Scientist: The target is the OTU domain of Drosophila melanogaster ubiquitin thioesterase Otu1: LLKKVVPADNSCLFTSIRFVLNGKVDNEGSEMMRHIIAQEVAADPQSYNDAVLGKSNAEYCAWIQKADSWGGAIEVSILSNYYGIEIDVVDIQNAIINRFGEDKNFGLRVFLLFDGIHYDPLYME

The starting nanobody, numbered sequentially, is: QLQLVESGGGLVQAGGSMRLSCAASGFGRVIIFGWHRQAPGKQRELVAKIYEDSTNYDDSVKGRFTISRDNTKNTVYLQMNSLKVEDTAVYYCAAIAMDRSRIELYWGQGTQVTVSS

Co-folded model of the target and the binder:
């Protein structure tokens, strides 16, 4: 089990997910993933309401598409469903494992490492 | 067979020191080692953790407890100094490690630490 260090910027979650999907680090995928998240949030206001998002649905969609916004658990959950993958996040800060999409039987499982600020992907050679 | 075995607990007077050990048997490399404790009538709480060379401590033990690991023995240690009666608890070793296709959290059976006044 190996860690791929990705750039320590505000898009590190998206870069990490792109790496576990495609095997390479690139910055173009982060903007696309932010757009996918905004589309999924906008399409389901019943699930993505003010109580869940902490702001209006429209405000959240605008916010997540800004390059300086930080992705978190909502984004991992959306991308897990969108790509049909289980994403397991090893949270170093809290010494726990957060599993997204575990109950969906997607047939593919990928791993991220989270240190309280930064995400990096874990992979097998 | 995957197994975490704690040792080193027991009775100690307040102000004293004690060192706990936990050997990870049957594991490959452990990603995160942690020490948790559970006092009577309380919830289990994280006391210290180590990831690679990075360590972190609960505020109640900071400056008194030191976590360390020996990767050649796949063993984690908790050095406890300046012990207080409030440190009395069952101490549990925890490990986050890969098990074939899944990363899992494993627990030891616990070791009693009793600090007397």
């Amino acid at each position: 089990l190996l860690k791929k260090v990705v750039p320590a910027d505000n898009s590190c979650l998206f870069t990490s997910i792109r790496f576990v999907l495609n095997g390479k680090v690139d910055n173009e995928g982060s903007e696309m993933m932010r757009h996918i998240i905004a589309q999924e949030v906008a399409a389901d206001p019943q699930s993505y309401n003010d109580a869940v998002l902490g702001k209006s649905n429209a405000e959240y969609c605008a916010w997540i598409q800004k390059a300086d916004s930080w992705g978190g658990a909502i984004e991992v959950s959306i991308l897990s469903n969108y790509y049909g993958i289980e994403i397991d996040v090893v949270d170093i800060q809290n010494a726990i494992i957060n599993r997204f999409g575990e109950d969906k039987n997607f047939g593919l499982r990928v791993f991220l490492l989270f240190d309280g600020i930064h995400y990096d992907p874990l992979y097998m050679e | 067979q995957l197994q975490l075995v704690e040792s080193g607990g027991g009775l100690v007077q307040a102000g004293g020191s004690m060192r706990l050990s936990c050997a990870a048997s049957g594991f490959g490399r452990v990603i995160i080692f942690g020490w948790h404790r559970q006092a009577p009538g309380k919830q289990r709480e994280l006391v210290a953790k180590i990831y690679e060379d990075s360590t972190n401590y609960d505020d109640s033990v900071k400056g008194r407890f030191t976590i360390s690991r020996d990767n050649t023995k796949n063993t984690v240690y908790l050095q406890m100094n300046s012990l207080k009666v409030e440190d009395t608890a069952v101490y549990y070793c925890a490990a986050i490690a890969m098990d074939r296709s899944r990363i899992e959290l494993y627990w030891g059976q616990g070791t009693q630490v009793t600090v007397s006044s």

Colleague: All structures and binding outcomes here are computed, not measured.

Scientist: Briefly, what does V30I/E104P do to binding?

Colleague: It greatly impairs predicted binding. Binder E104 forms a salt bridge with target R99, while V30 has no stable contact. The variant cannot be placed reliably, perhaps because proline removes that charge and constrains the CDR3 backbone.

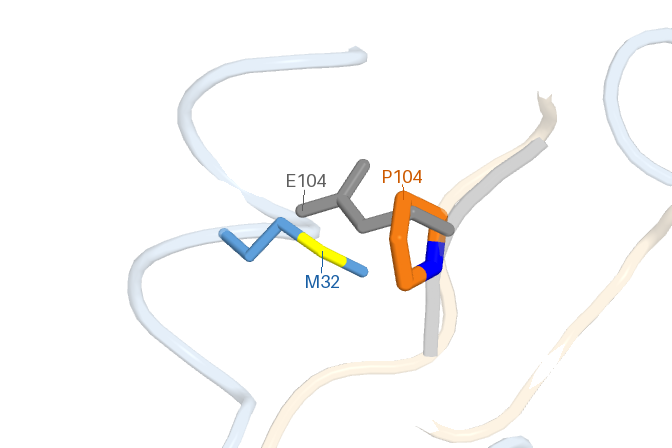
E104P near target M32, with the old binder overlaid on the new pose (old side chain gray, new orange, target residues blue). Here and below, any dashes link polar atoms that lie close in one sampled model; the description keeps to bonds found in a majority of the models.

Scientist: Predict the consequence of E104D/L105K for target engagement.

Colleague: Probably little change. The binder adopts a different pose, trading its salt bridge to target R99 for hydrogen bonds from both new residues to target Y82.

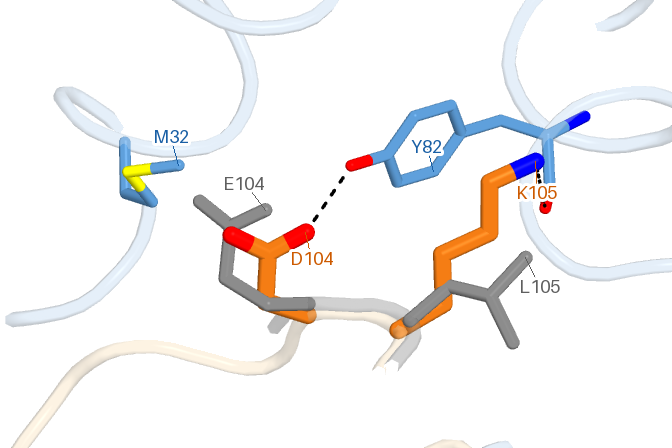
E104D/L105K near target M32 and Y82, with the old binder overlaid on the new pose.

Scientist: Should I prioritize R102T/E104P?

Colleague: No, predicted binding falls sharply. The substitutions remove the charges that pair with target E102 and R99, and no dependable pose emerges.

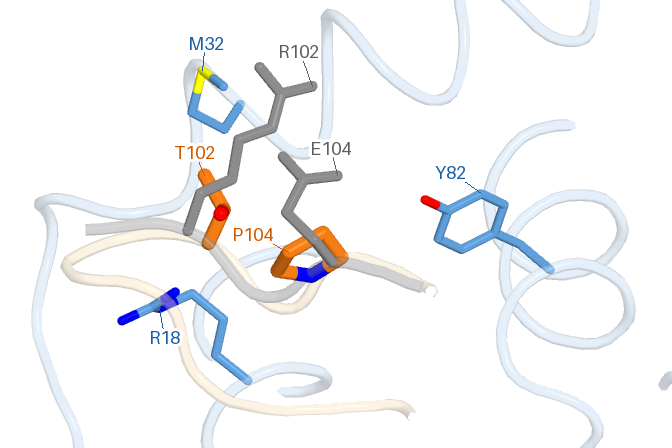
R102T/E104P near target R18, M32 and Y82, with the old binder overlaid on the new pose.

Scientist: Following I32M/I103D, how does the binder compare with the working design?

Colleague: It is predicted to bind far worse, with no reliable placement. Binder I32 normally rests on target I92, and I103 on target V90, I97 and F111. Burying aspartate in that hydrophobic patch is plausibly costly.

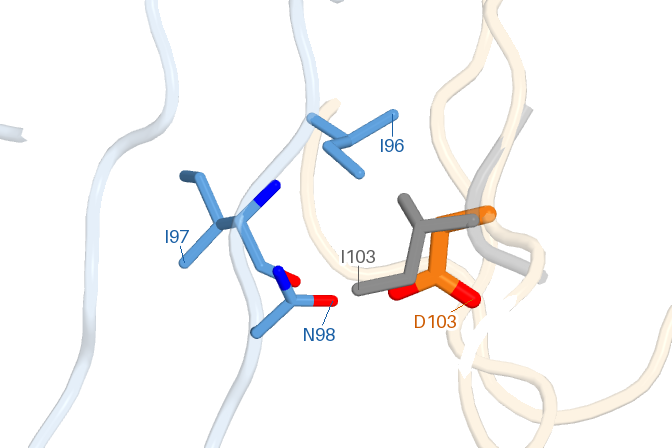
I103D near target I96, I97 and N98, with the old binder overlaid on the new pose.

Scientist: Before I order M98V/S101L, does it hurt binding?

Colleague: No, it's predicted to be essentially neutral. Binder V98 keeps target L1 and exchanges F111 for M124, while binder L101 loses a backbone hydrogen bond to target R109. New packing elsewhere may compensate.

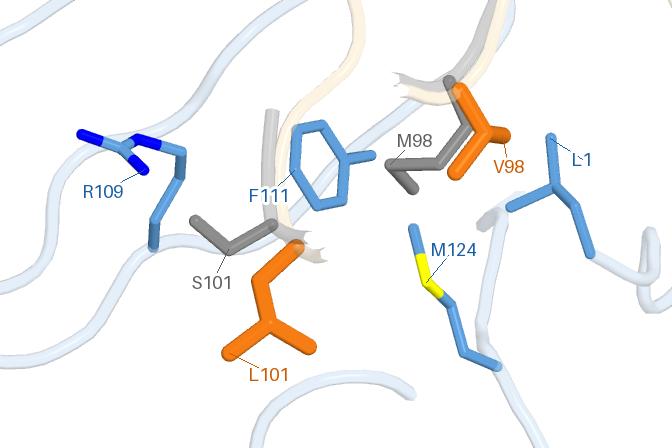
M98V/S101L with target L1, R109, F111 and M124.

Scientist: Briefly: I32L/S101G and binding?

Colleague: A large predicted improvement, making this the working design. Binder L32 keeps target I92 and also reaches A95, and binder K49 gains a hydrogen bond to the target's Q93 backbone. G101 retains the backbone bond to target R109, possibly with less strain. Either substitution could be responsible.

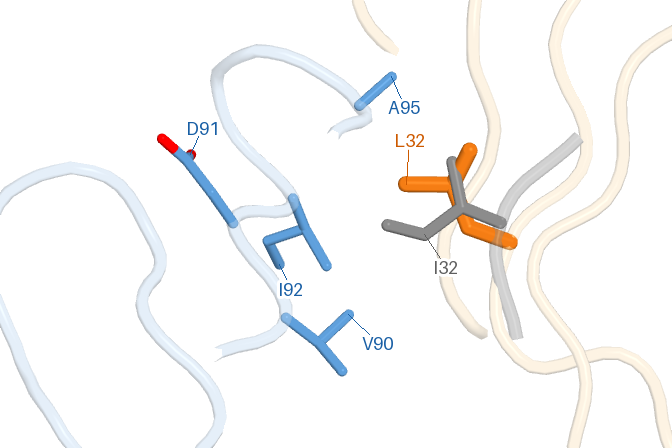
I32L with target V90, D91, I92 and A95.

Scientist: What do you predict for K49H/M98Y?

Colleague: Probably unchanged engagement, so the working design stays. Histidine bonds to the backbone of target I92 instead of Q93, and tyrosine covers target L1 and F111 as methionine does, adding M124.

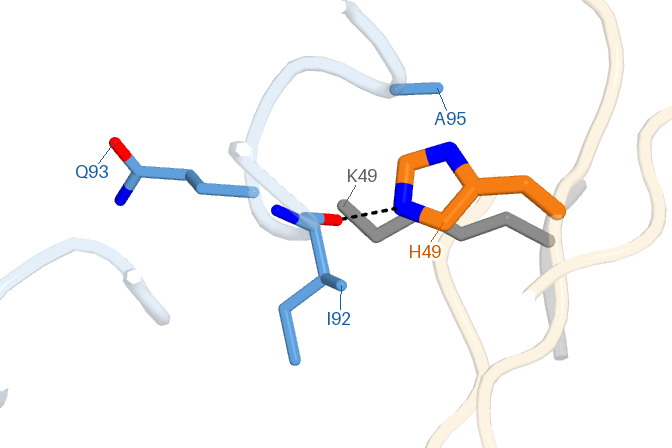
K49H with target I92, Q93 and A95.

Scientist: Does I31L/R102S deserve priority?

Colleague: No, predicted binding falls. Binder L31 loses the packing against target L1. Serine hydrogen-bonds to target R109 but cannot replace arginine's salt bridge to target E102, and binder G101 loses its backbone bond.

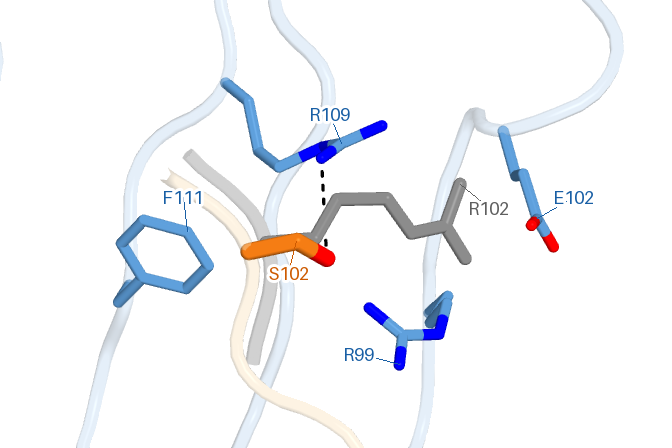
R102S with target R99, E102 and R109.

Scientist: With E104D/L105K on the current working design, how does binding compare?

Colleague: It is predicted to be better, and both substitutions carry forward. This time the shorter D104 keeps the salt bridge to target R99. K105 hydrogen-bonds to the backbone of target A95, which leucine only grazes. The pair's effect appears to depend on its background.

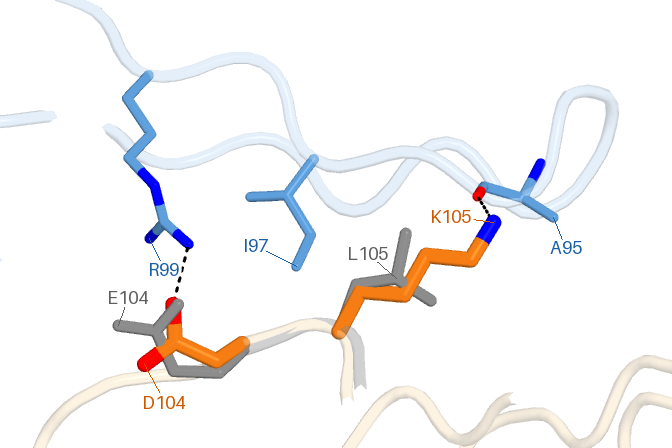
E104D/L105K with target A95, I97 and R99.

Scientist: Before V30I/R102D goes on the order sheet, does it hurt?

Colleague: Yes, predicted binding suffers badly. Binder position 30 still makes no lasting contact. D102 pairs with target R109 instead of E102, which looks reasonable, but binder K49 and G101 each lose a hydrogen bond, and I103 slips off target I97.

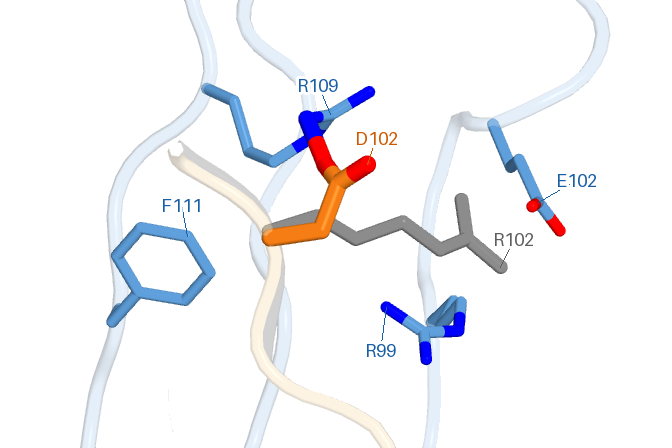
R102D with target R99, E102 and R109.

Scientist: In brief, what about I31V/I103W?

Colleague: Predicted binding is severely impaired, and the pose is uncertain. Binder I31 normally lies against target L1. Tryptophan may be too bulky for I103's place among target V90, I97 and F111.

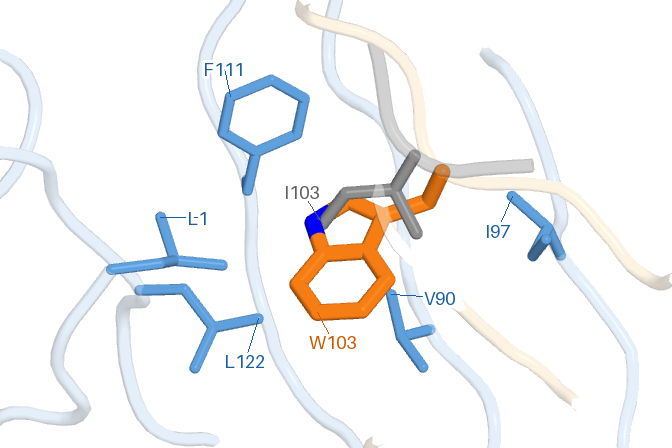
I103W with target V90, I97 and F111.

Scientist: Predict the effect of R102T/D104P.

Colleague: Probably much weaker engagement. Threonine hydrogen-bonds to target R99, but proline only brushes the surface, and the salt bridges to target E102 and R99 both disappear.

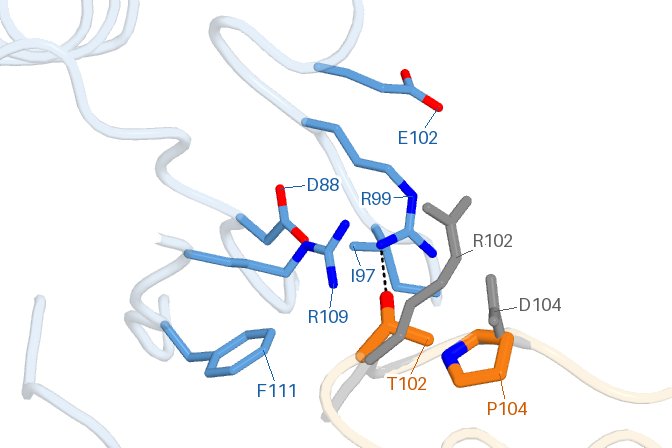
R102T/D104P with target I97, R99, E102 and R109.

Scientist: Should I prioritize I31E/R102H?

Colleague: No, expected binding drops steeply. Binder E31 still contacts target L1, but histidine, shorter than arginine and mostly neutral, loses the bridge to target E102. A new salt bridge from binder E52 to target K3 apparently cannot compensate.

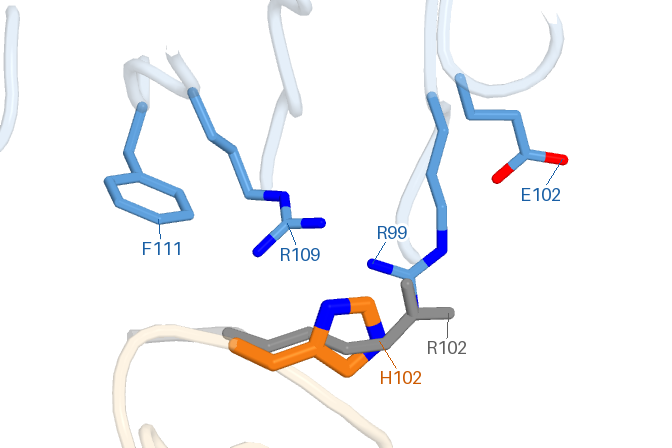
R102H with target R99, E102 and R109.

Scientist: How does I31T/I103W compare with the working design?

Colleague: It binds far worse in the prediction. Threonine hardly reaches target L1. Tryptophan keeps the backbone bond to target R99 and adds L1 and L122, but loses I97. Binder M98, G101 and R102 also shed contacts, suggesting the ring displaces the loop.

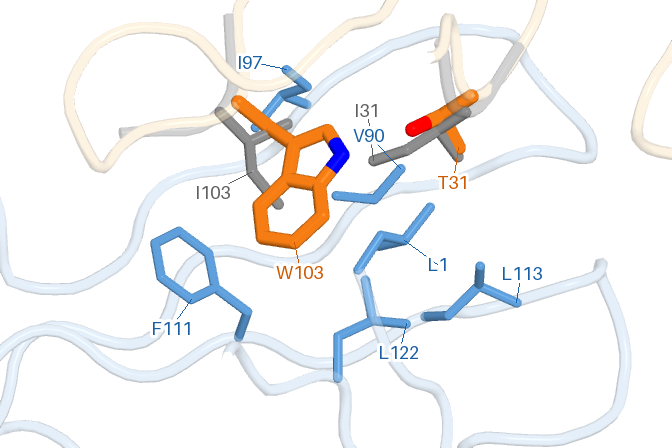
I31T/I103W with target L1, V90, I97, F111 and L122.

Scientist: Before I order R29E/N56T, does it hurt binding?

Colleague: No, it's predicted to help, and this becomes the working design. Neither original residue steadily contacts the target. Afterwards, E29 merely skims target L1 and T56 still has no stable partner, so the contacts don't explain the gain.

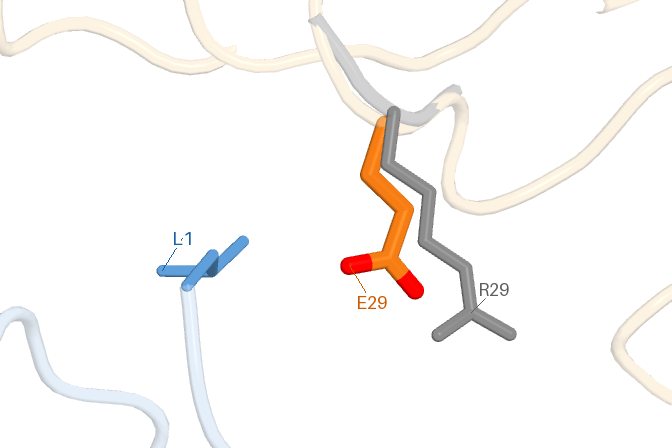
R29E with target L1.

Scientist: Briefly: I96V/I103F and binding?

Colleague: A large predicted loss. The smaller valine keeps target I97 but gives up A95. Phenylalanine, like tryptophan, reaches target L1 and L122 while losing I97, so shape may matter more here than added hydrophobic area.

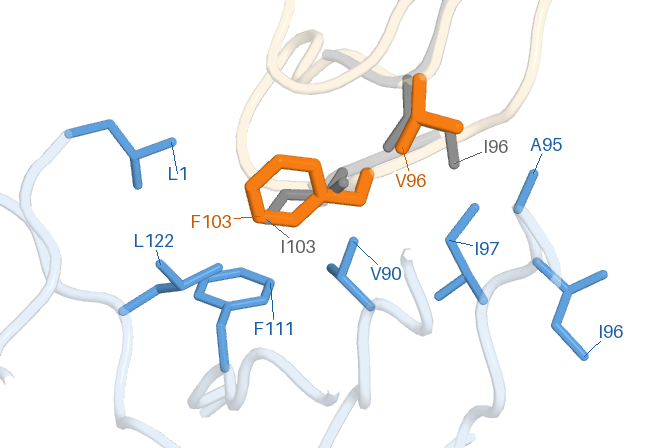
I96V/I103F with target L1, A95, I97, F111 and L122.

Scientist: What consequence do you expect from R100D/R102T?

Colleague: Probably weaker engagement. Binder position 100 has no consistent contact either way. T102 hydrogen-bonds to target R109, seemingly a poor exchange for the salt bridge to target E102.

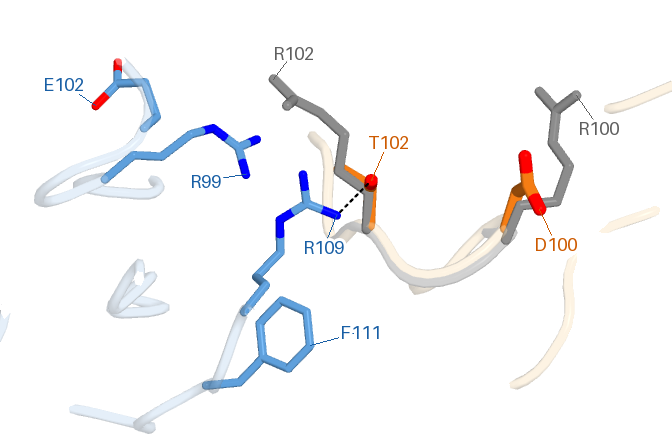
R100D/R102T with target R99, E102 and R109.

Scientist: Is Y51I/D104S one to prioritize?

Colleague: No, predicted binding falls a long way. Isoleucine retains target I92 but loses tyrosine's hydrogen bond to target K3 and its packing against L113. Serine gives up the salt bridge to target R99.

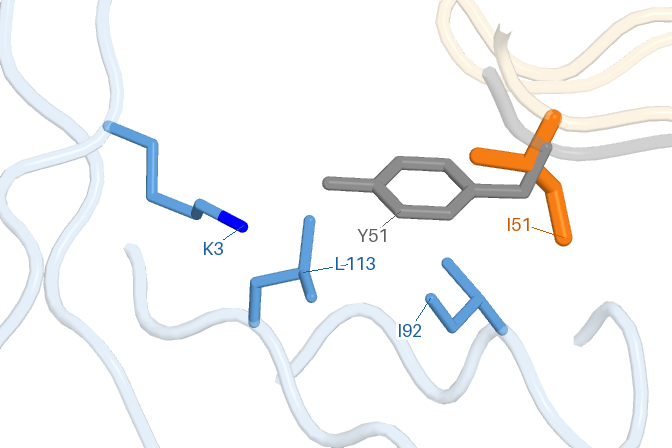
Y51I with target K3, I92 and L113.

Scientist: Following K49F/D104Q, how does the binder compare?

Colleague: Its modelled binding is far worse. Phenylalanine lies against target I92, Q93 and A95 but cannot donate lysine's hydrogen bonds to that backbone. Neutral glutamine scarcely meets target R99.

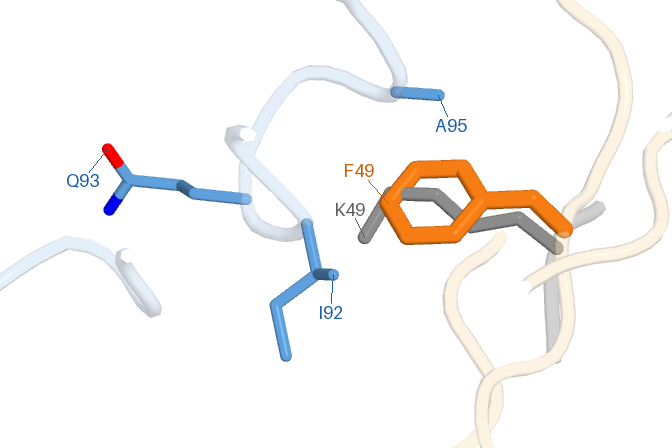
K49F with target I92, Q93 and A95.

Scientist: Which design is best overall?

Colleague: The one carrying R29E/I32L/N56T/S101G/E104D/L105K, which has a confidently modelled interface and is predicted to bind far better than the start: QLQLVESGGGLVQAGGSMRLSCAASGFGEVILFGWHRQAPGKQRELVAKIYEDSTTYDDSVKGRFTISRDNTKNTVYLQMNSLKVEDTAVYYCAAIAMDRGRIDKYWGQGTQVTVSS

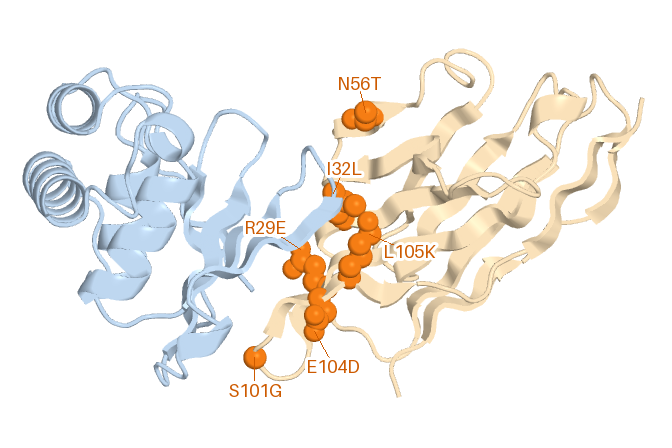
The final complex, with the target pale blue, the binder pale orange and side chains that differ from the start as orange spheres.

Scientist: What does this target want from a binder?

Colleague: The predictions favor a CDR3 with a fitted hydrophobic residue between two charges. Binder I103 sits on the target's strand residues V90, I97 and F111, flanked by R102 pairing with target E102 and an acid at 104 pairing with target R99. Binder I96 and M98 extend the packing, and G101 and K105 add hydrogen bonds involving backbone.

Outside CDR3, they favor aliphatic residues at binder 31 and 32 against target L1 and I92, a hydrogen-bond donor at 49 for the target's I92/Q93 loop, and tyrosine at 51 reaching target K3. Binder position 98 appears tolerant of other hydrophobic side chains.

They disfavor aspartate or aromatics at binder 103, an uncharged 104, and replacing R102, despite its closeness to two target arginines. Because every variant pairs two substitutions, these preferences for single positions remain inferences.